# A minibinder against a bacterial thioesterase domain

The surface covered by the binder lay on a bacterial thioesterase domain protein, and consisted of a helical face, a neighbouring helix end and the adjoining loops. It mixed exposed hydrophobic side chains with charged and amide groups. The binder was a helical protein of 75 residues. All structures and outcomes described here were computed, and none was measured in an assay.

Target sequence: MDKKEFEQFLHRQIPVTKAMEFSVLEFTASRVRISAKLEPNRNHHLTAFGGSISCLMTVTGWALVYANIKEIDPNAHIVISKSNIRYLKPLKKDFTAECVLTNEADKINLFKMYNKNHKGKLSVKVHCCEDGFLAAEFEGQYVAFNND

Starting binder sequence: SRPFITVAELGRIVDRGMKDTPDGREYRRLNRRLEARYGEEWYDSDDFDPQDDLPIAVRFFELFKRLLRAYRAAQ

In the starting model, binder F4 lay among target I72, D73, Y114, N115 and H118. A binder loop running through D44, S45, F48, P50 and Q51 followed the target from K116 past K112 to N103. The binder's third helix covered target E104, A105, I108 and F111, then E71 and I72.

Each design was made from the best one so far, called the reference, and compared with it. The starting binder was the first reference.

## Design 1: F64Y

With F64Y in place, the binder was predicted to hold the target about as tightly as before. Both rings rested against target I72, so the added hydroxyl was apparently tolerated without contributing much. A backbone hydrogen bond also appeared between binder R2 and target N75. The change was not kept.

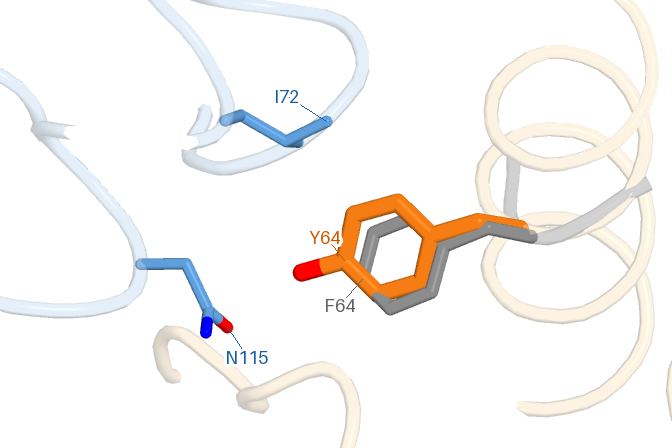
F64Y beside target I72 and N115, with the old side chain in gray, the new one in orange and target residues in blue. Each close-up shows one of several predicted models, with close polar atoms joined by dashes; the text follows the consensus of the predictions, so the two can differ.

## Design 2: D44L

When D44L was introduced, the computed verdict was a large impairment. Binder D44, in a loop, had lain against target K116. Leucine touched both K116 and N115, and binder D46 gained a salt bridge to K116, yet the design was set aside. This polar edge of the site probably suited a carboxylate better than a hydrocarbon.

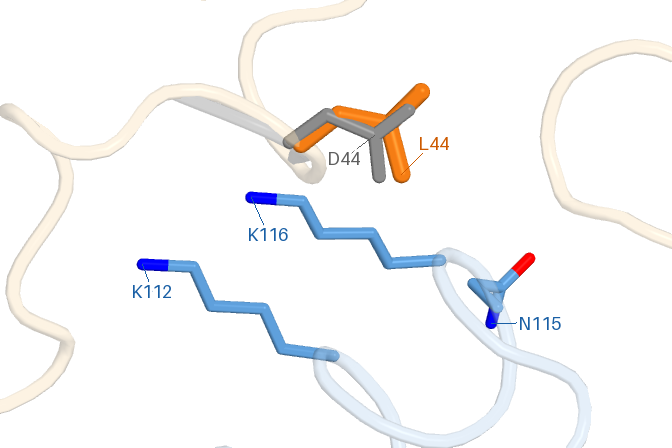
D44L with target K112, N115 and K116.

## Design 3: D44W

D44W worsened predicted binding, though less severely than leucine had. Tryptophan likewise reached target N115 and K116, and the D46 salt bridge formed again, while binder L54 lost touch with target E104. Here too, wider contact did not seem to repay the loss of a small acidic side chain. The reference was unchanged.

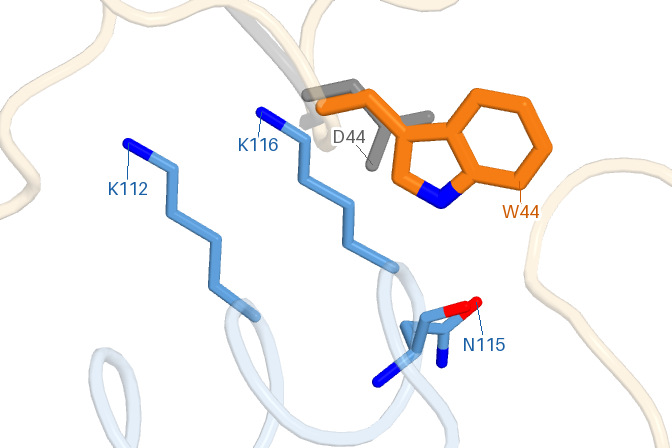
D44W with target K112, N115 and K116.

## Design 4: R2L+F4M+P50D

The R2L+F4M+P50D combination reduced predicted affinity and was dropped. Binder L2 gained contact with target P74 and a backbone hydrogen bond to N75, but M4 missed target I72, which phenylalanine had reached. D50 gave up proline's hold on target A105, I108 and N109, and hydrogen bonds from binder F48 and R72 also disappeared. Lost hydrophobic packing was a plausible cause, though no single change could be blamed.

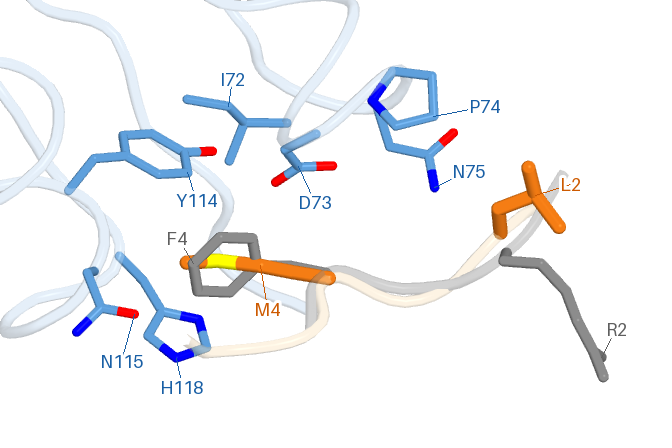
F4M and R2L with target I72, D73, P74, N75, Y114, N115 and H118.

## Design 5: F4W+L54A+F64Y

The F4W+L54A+F64Y variant was predicted to associate far less readily than the reference, which stayed in place. It could not be positioned reliably, so its contacts were unknown. Since F64Y alone had been neutral, suspicion fell on the other changes: tryptophan may have crowded the site around target Y114, and alanine removed most of a side chain that had covered target E104 and A105.

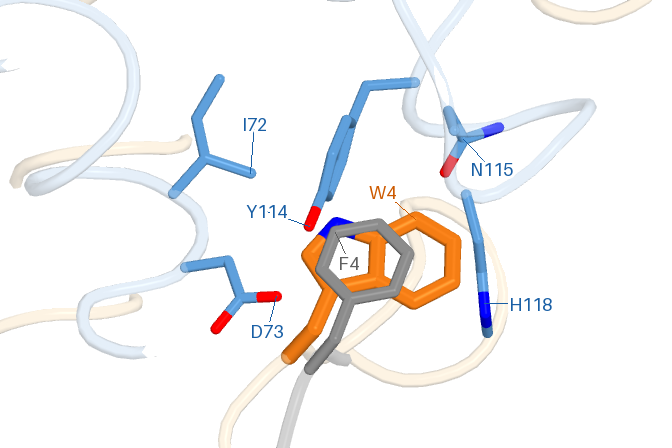
F4W with target I72, D73, Y114, N115 and H118.

## Design 6: F4L+S45K+F64M

Once F4L+S45K+F64M was made, modelled binding became much looser, and the design was discarded. Again no dependable arrangement emerged. The changes removed both aromatic rings that had touched target I72, and put a lysine where the backbone of binder S45 had bonded to target K112. Poorer packing or charge repulsion could have been responsible.

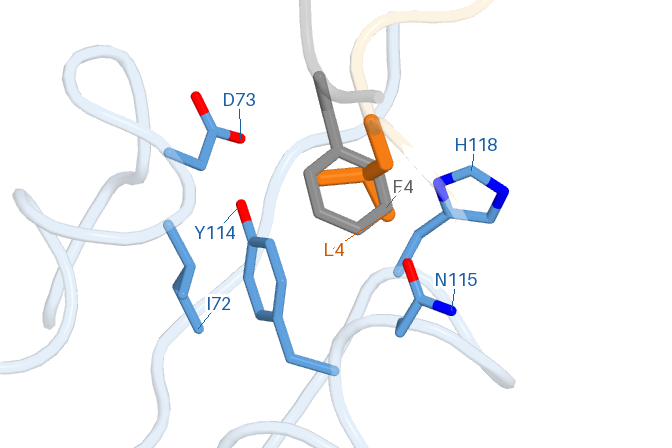
F4L with target I72, D73, Y114, N115 and H118.

## Design 7: F4Y+F64Y+K65I

With F4Y+F64Y+K65I, the predicted result was an improvement, and this design became the reference. Binder Y4 kept the ring against target I72, D73, Y114 and H118, and Y64 stayed on I72. I65 preserved lysine's packing on target E71, I72 and F111. It gave up a salt bridge to E71 but also removed a positive charge close to target K107.

A branched hydrocarbon plausibly suited I72 and F111 better than lysine did. F64Y had done little alone, but the shares of F4Y and K65I could not be separated.

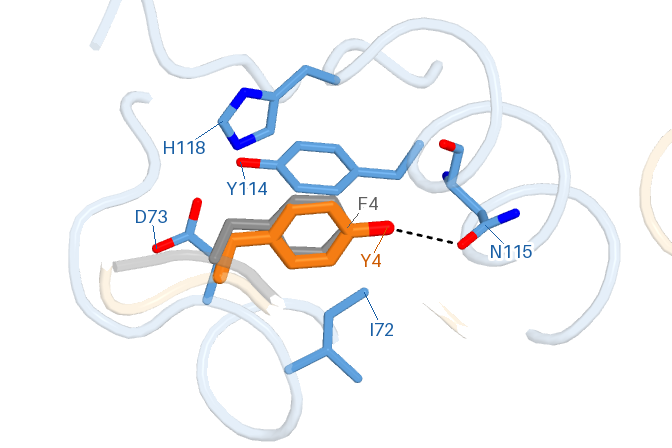
F4Y with target I72, D73, Y114, N115 and H118.

## Design 8: P50T+A57I+F61E

P50T+A57I+F61E greatly worsened predicted binding and was not carried forward. Binder T50 lost proline's contacts with target A105, I108 and N109. In the third helix, I57 pressed on target I108, which alanine had only grazed, and E61 replaced an aromatic ring against I108 and F111. A carboxylate on that hydrophobic patch was probably costly, although the loop also shifted, losing the F48 backbone bond to target K112.

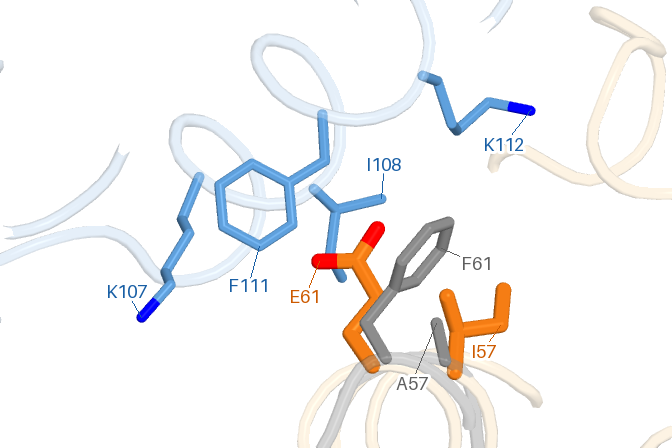
F61E and A57I with target K107, I108, F111 and K112.

## Design 9: F48Y+V58L+Y64N

The F48Y+V58L+Y64N changes sharply reduced predicted affinity, leaving the reference as it was. In that reference, binder F48 met target K112, V58 met E104, and Y64 met I72. The variant had no trustworthy bound structure, so it remained open whether the added hydroxyl, the larger aliphatic side chain or the lost ring mattered most.

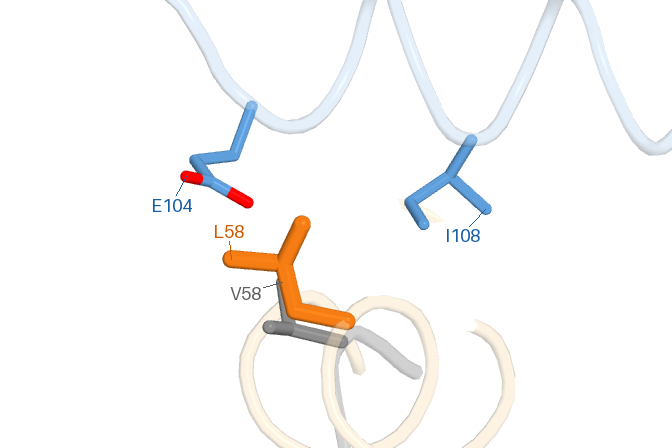
V58L with target E104 and I108, the variant laid onto the earlier design's pose.

## Design 10: R2Q

The R2Q variant was predicted to associate more readily, and it became the new reference. Near the binder's amino terminus, arginine had made no lasting contact, whereas Q2 formed a backbone hydrogen bond to target N75. Binder P3 meanwhile moved off N75. A neutral side chain may have helped the terminus settle, but a similar bond had appeared in designs 1 and 4 without an overall gain, so the contacts explained the result only in part.

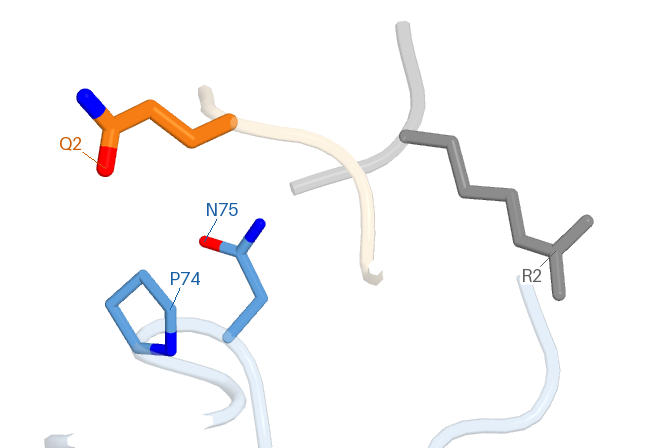
R2Q with target P74 and N75, the old binder laid onto the new pose.

## Design 11: S1Q+Y38K+E62Q

Once it carried S1Q+Y38K+E62Q, the binder was expected to hold the target more loosely, and the changes were dropped. Binder residue 1 only brushed target N75 in either form, and helical positions 38 and 62 made no stable contact with the target. The interface offered no explanation, though the binder's own fold or its more positive charge might have mattered.

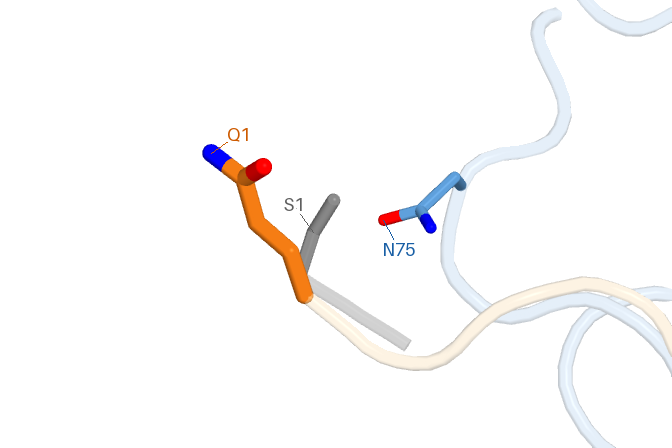
S1Q with target N75.

## Design 12: D44L

When D44L was introduced into the current reference, the computed verdict was again a large impairment. Binder D44 by now donated or accepted a hydrogen bond at target N115 as well as lying against K116. Leucine touched both residues but lacked that bond. The repeated result supported a preference for a polar, acidic group here, and aspartate was retained.

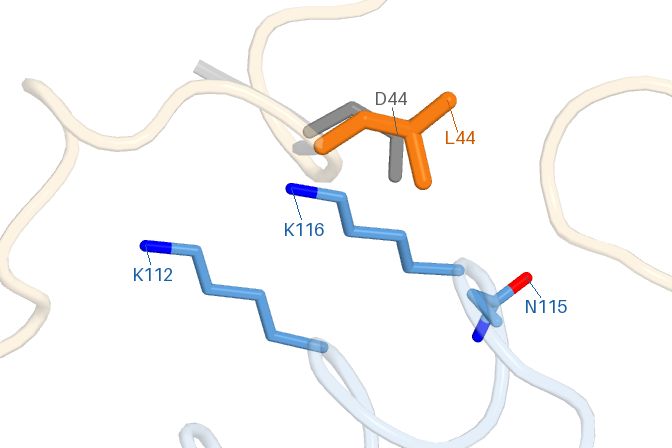
D44L with target K112, N115 and K116.

## Design 13: A57V

A57V worsened predicted binding and was set aside. Valine made fuller contact with target I108, as did the neighbouring binder V58. However, binder P50 left target A105, and Q51 lost its hydrogen bond to N103. Extra bulk on the helix seemed to displace the loop, and valine's weaker helix propensity may have added to the cost.

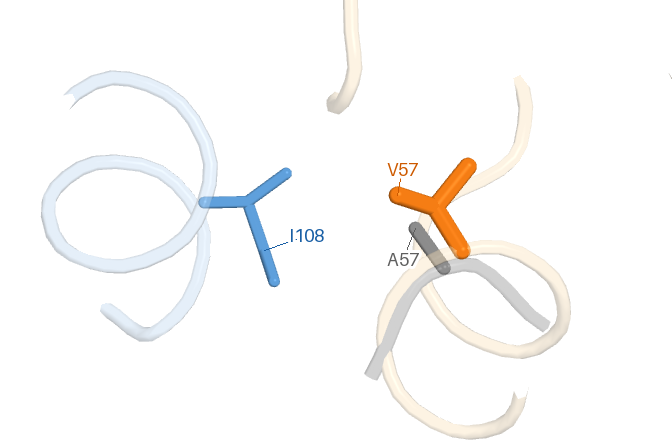
A57V with target I108.

## Design 14: Y4N

The Y4N substitution greatly reduced predicted affinity, so tyrosine stayed. In the reference, binder Y4 packed against target I72, D73, Y114 and H118 and made a hydrogen bond to N115. Asparagine lost the bond and scarcely reached the other residues. Made alone, this change gave direct evidence that the position mattered, probably because a broad ring was needed to span the site.

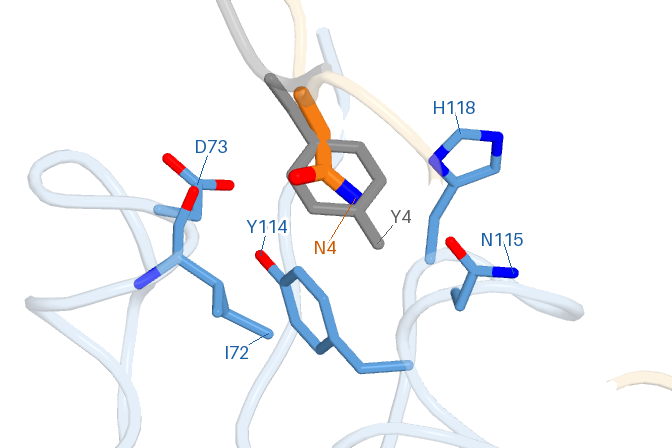
Y4N with target I72, D73, Y114, N115 and H118.

## Design 15: P22D

The P22D variant was predicted to associate about as readily as the reference and was not adopted. Position 22 lay in the binder's second helix, away from the interface. Neither proline nor aspartate engaged the target, which was consistent with the neutral outcome.

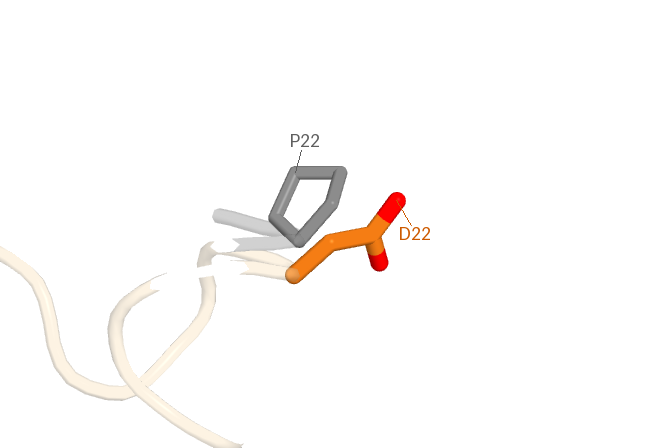
P22D, with no target residue close enough to be drawn.

## Design 16: Y4L+V7H+Q51W

With Y4L+V7H+Q51W in place, modelled binding was far looser, and the reference stood. No convincing complex was obtained. The changes removed the ring at binder position 4, enlarged V7 where it lay against target N115, and replaced the Q51 amide that had bonded to target N103. Any of these could have contributed.

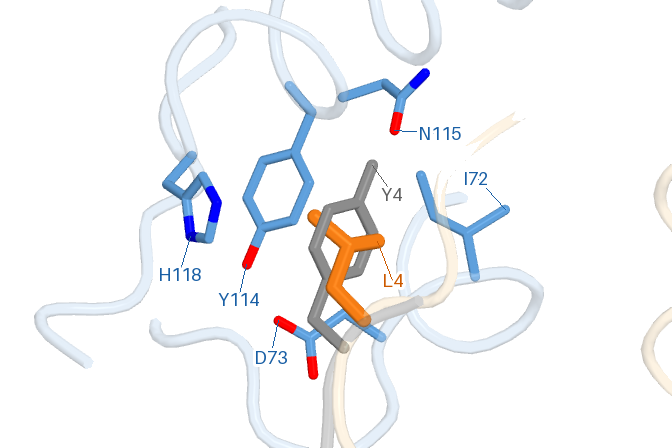
Y4L with target I72, D73, Y114, N115 and H118.

## Design 17: Y43F

When Y43F was introduced, the predicted result was an impairment, and the change was not kept. In the binder loop, tyrosine had only skimmed target K112 and N115. Phenylalanine packed against both and against F111, while binder I65 lost its own contact with F111. Without its hydroxyl, the ring may have moved inward at the expense of existing packing.

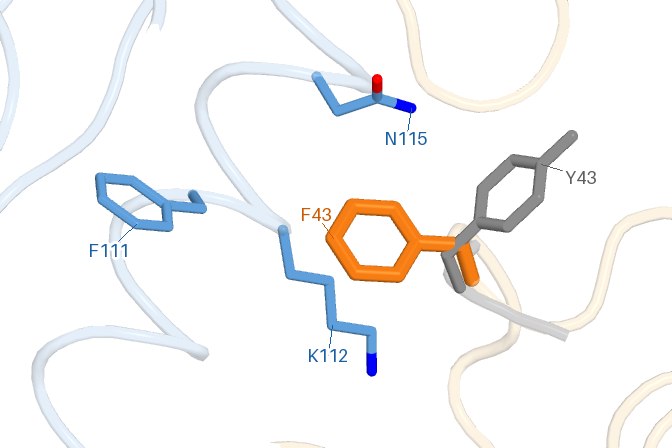
Y43F with target F111, K112 and N115.

## Design 18: F48I+Q51F+A57P

F48I+Q51F+A57P greatly worsened predicted binding and was discarded. Binder I48 lost the packing on target I108 and K112 and the backbone bond to K112. F51 moved onto those residues, abandoning target N103 and A105, while binder S45 and P50 also lost contacts. P57 still hardly touched I108, but proline could have distorted the third helix. The loop appeared to have rearranged, with no one change clearly responsible.

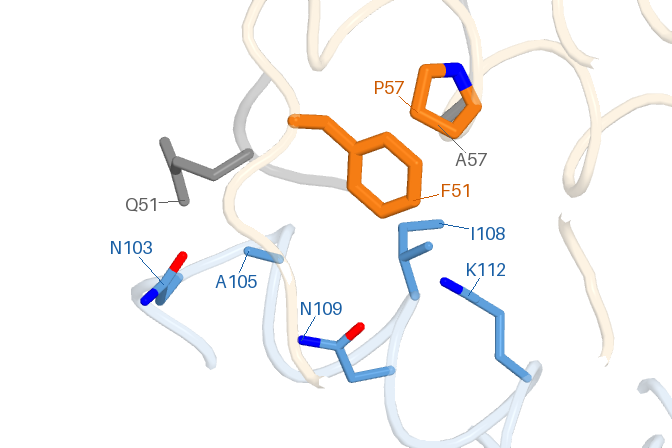
Q51F and A57P with target N103, A105, I108, N109 and K112.

## Design 19: Q2R+Y38L+L54F

The Q2R+Y38L+L54F combination sharply reduced predicted affinity and was not retained. Restoring arginine removed the backbone bond to target N75, and binder position 38 remained out of contact. F54 left target E104 and spread over A105, I108 and N109, the patch used by binder P50. P50 lost A105, and hydrogen bonds from binder D44 and F48 disappeared. The larger ring may have crowded the loop, adding to the likely cost of undoing R2Q.

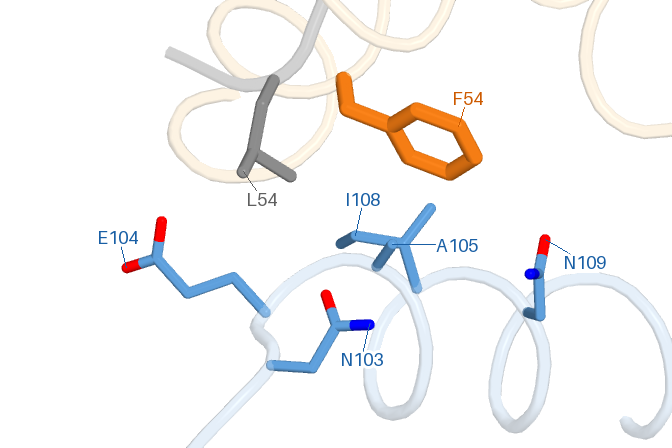
L54F with target N103, E104, A105, I108 and N109.

## The resulting binder

The best binder was design 10, which carried R2Q+F4Y+F64Y+K65I. It was predicted to bind far better than the starting design, with a confidently modelled interface.

Final binder sequence: SQPYITVAELGRIVDRGMKDTPDGREYRRLNRRLEARYGEEWYDSDDFDPQDDLPIAVRFFELYIRLLRAYRAAQ

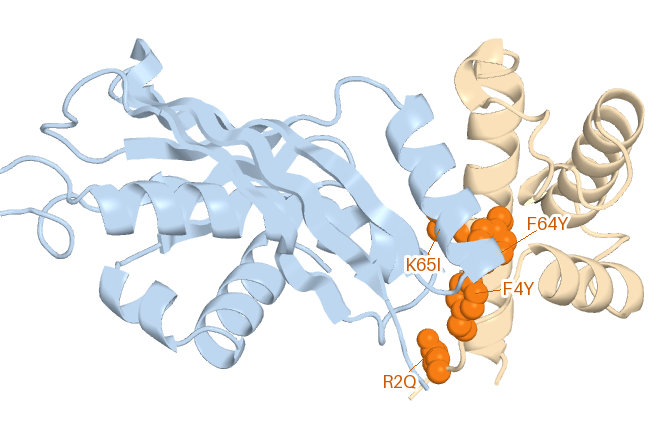
The whole final complex, with the target in pale blue, the binder in pale orange and the side chains that differ from the start as orange spheres.

## What the predictions favored

The predictions favored an aromatic ring of moderate size at binder position 4, spanning target I72, D73, Y114 and H118, with tyrosine also bonding to N115. They favored aspartate at 44, beside target N115 and K116, and glutamine over arginine at 2, near N75.

Along the third helix, the best model placed L54 and V58 at target E104, F61 on I108 and F111, Y64 on I72, and I65 against I72 and F111. Phenylalanine and tyrosine served about equally at 64. Around this largely hydrophobic strip, binder R69 formed a salt bridge with target E71, R72 bonded to the backbone of I72, and V7 made a backbone bond to N115.

In the loop, S45 and F48 made backbone bonds to target K112, P50 covered A105, I108 and N109, and the Q51 amide reached N103. Support for these particular side chains, and for most in the helix, was indirect, since they were changed only in combination.

Single changes argued against a short polar residue at 4, large hydrophobic residues at 44, valine in place of the small A57, and removal of the Y43 hydroxyl. Combined changes cast doubt on charge at 61, replacement of P50 and an aromatic ring at 54. Added contact often came with weaker predicted binding, especially where it displaced packing or hydrogen bonds already in place.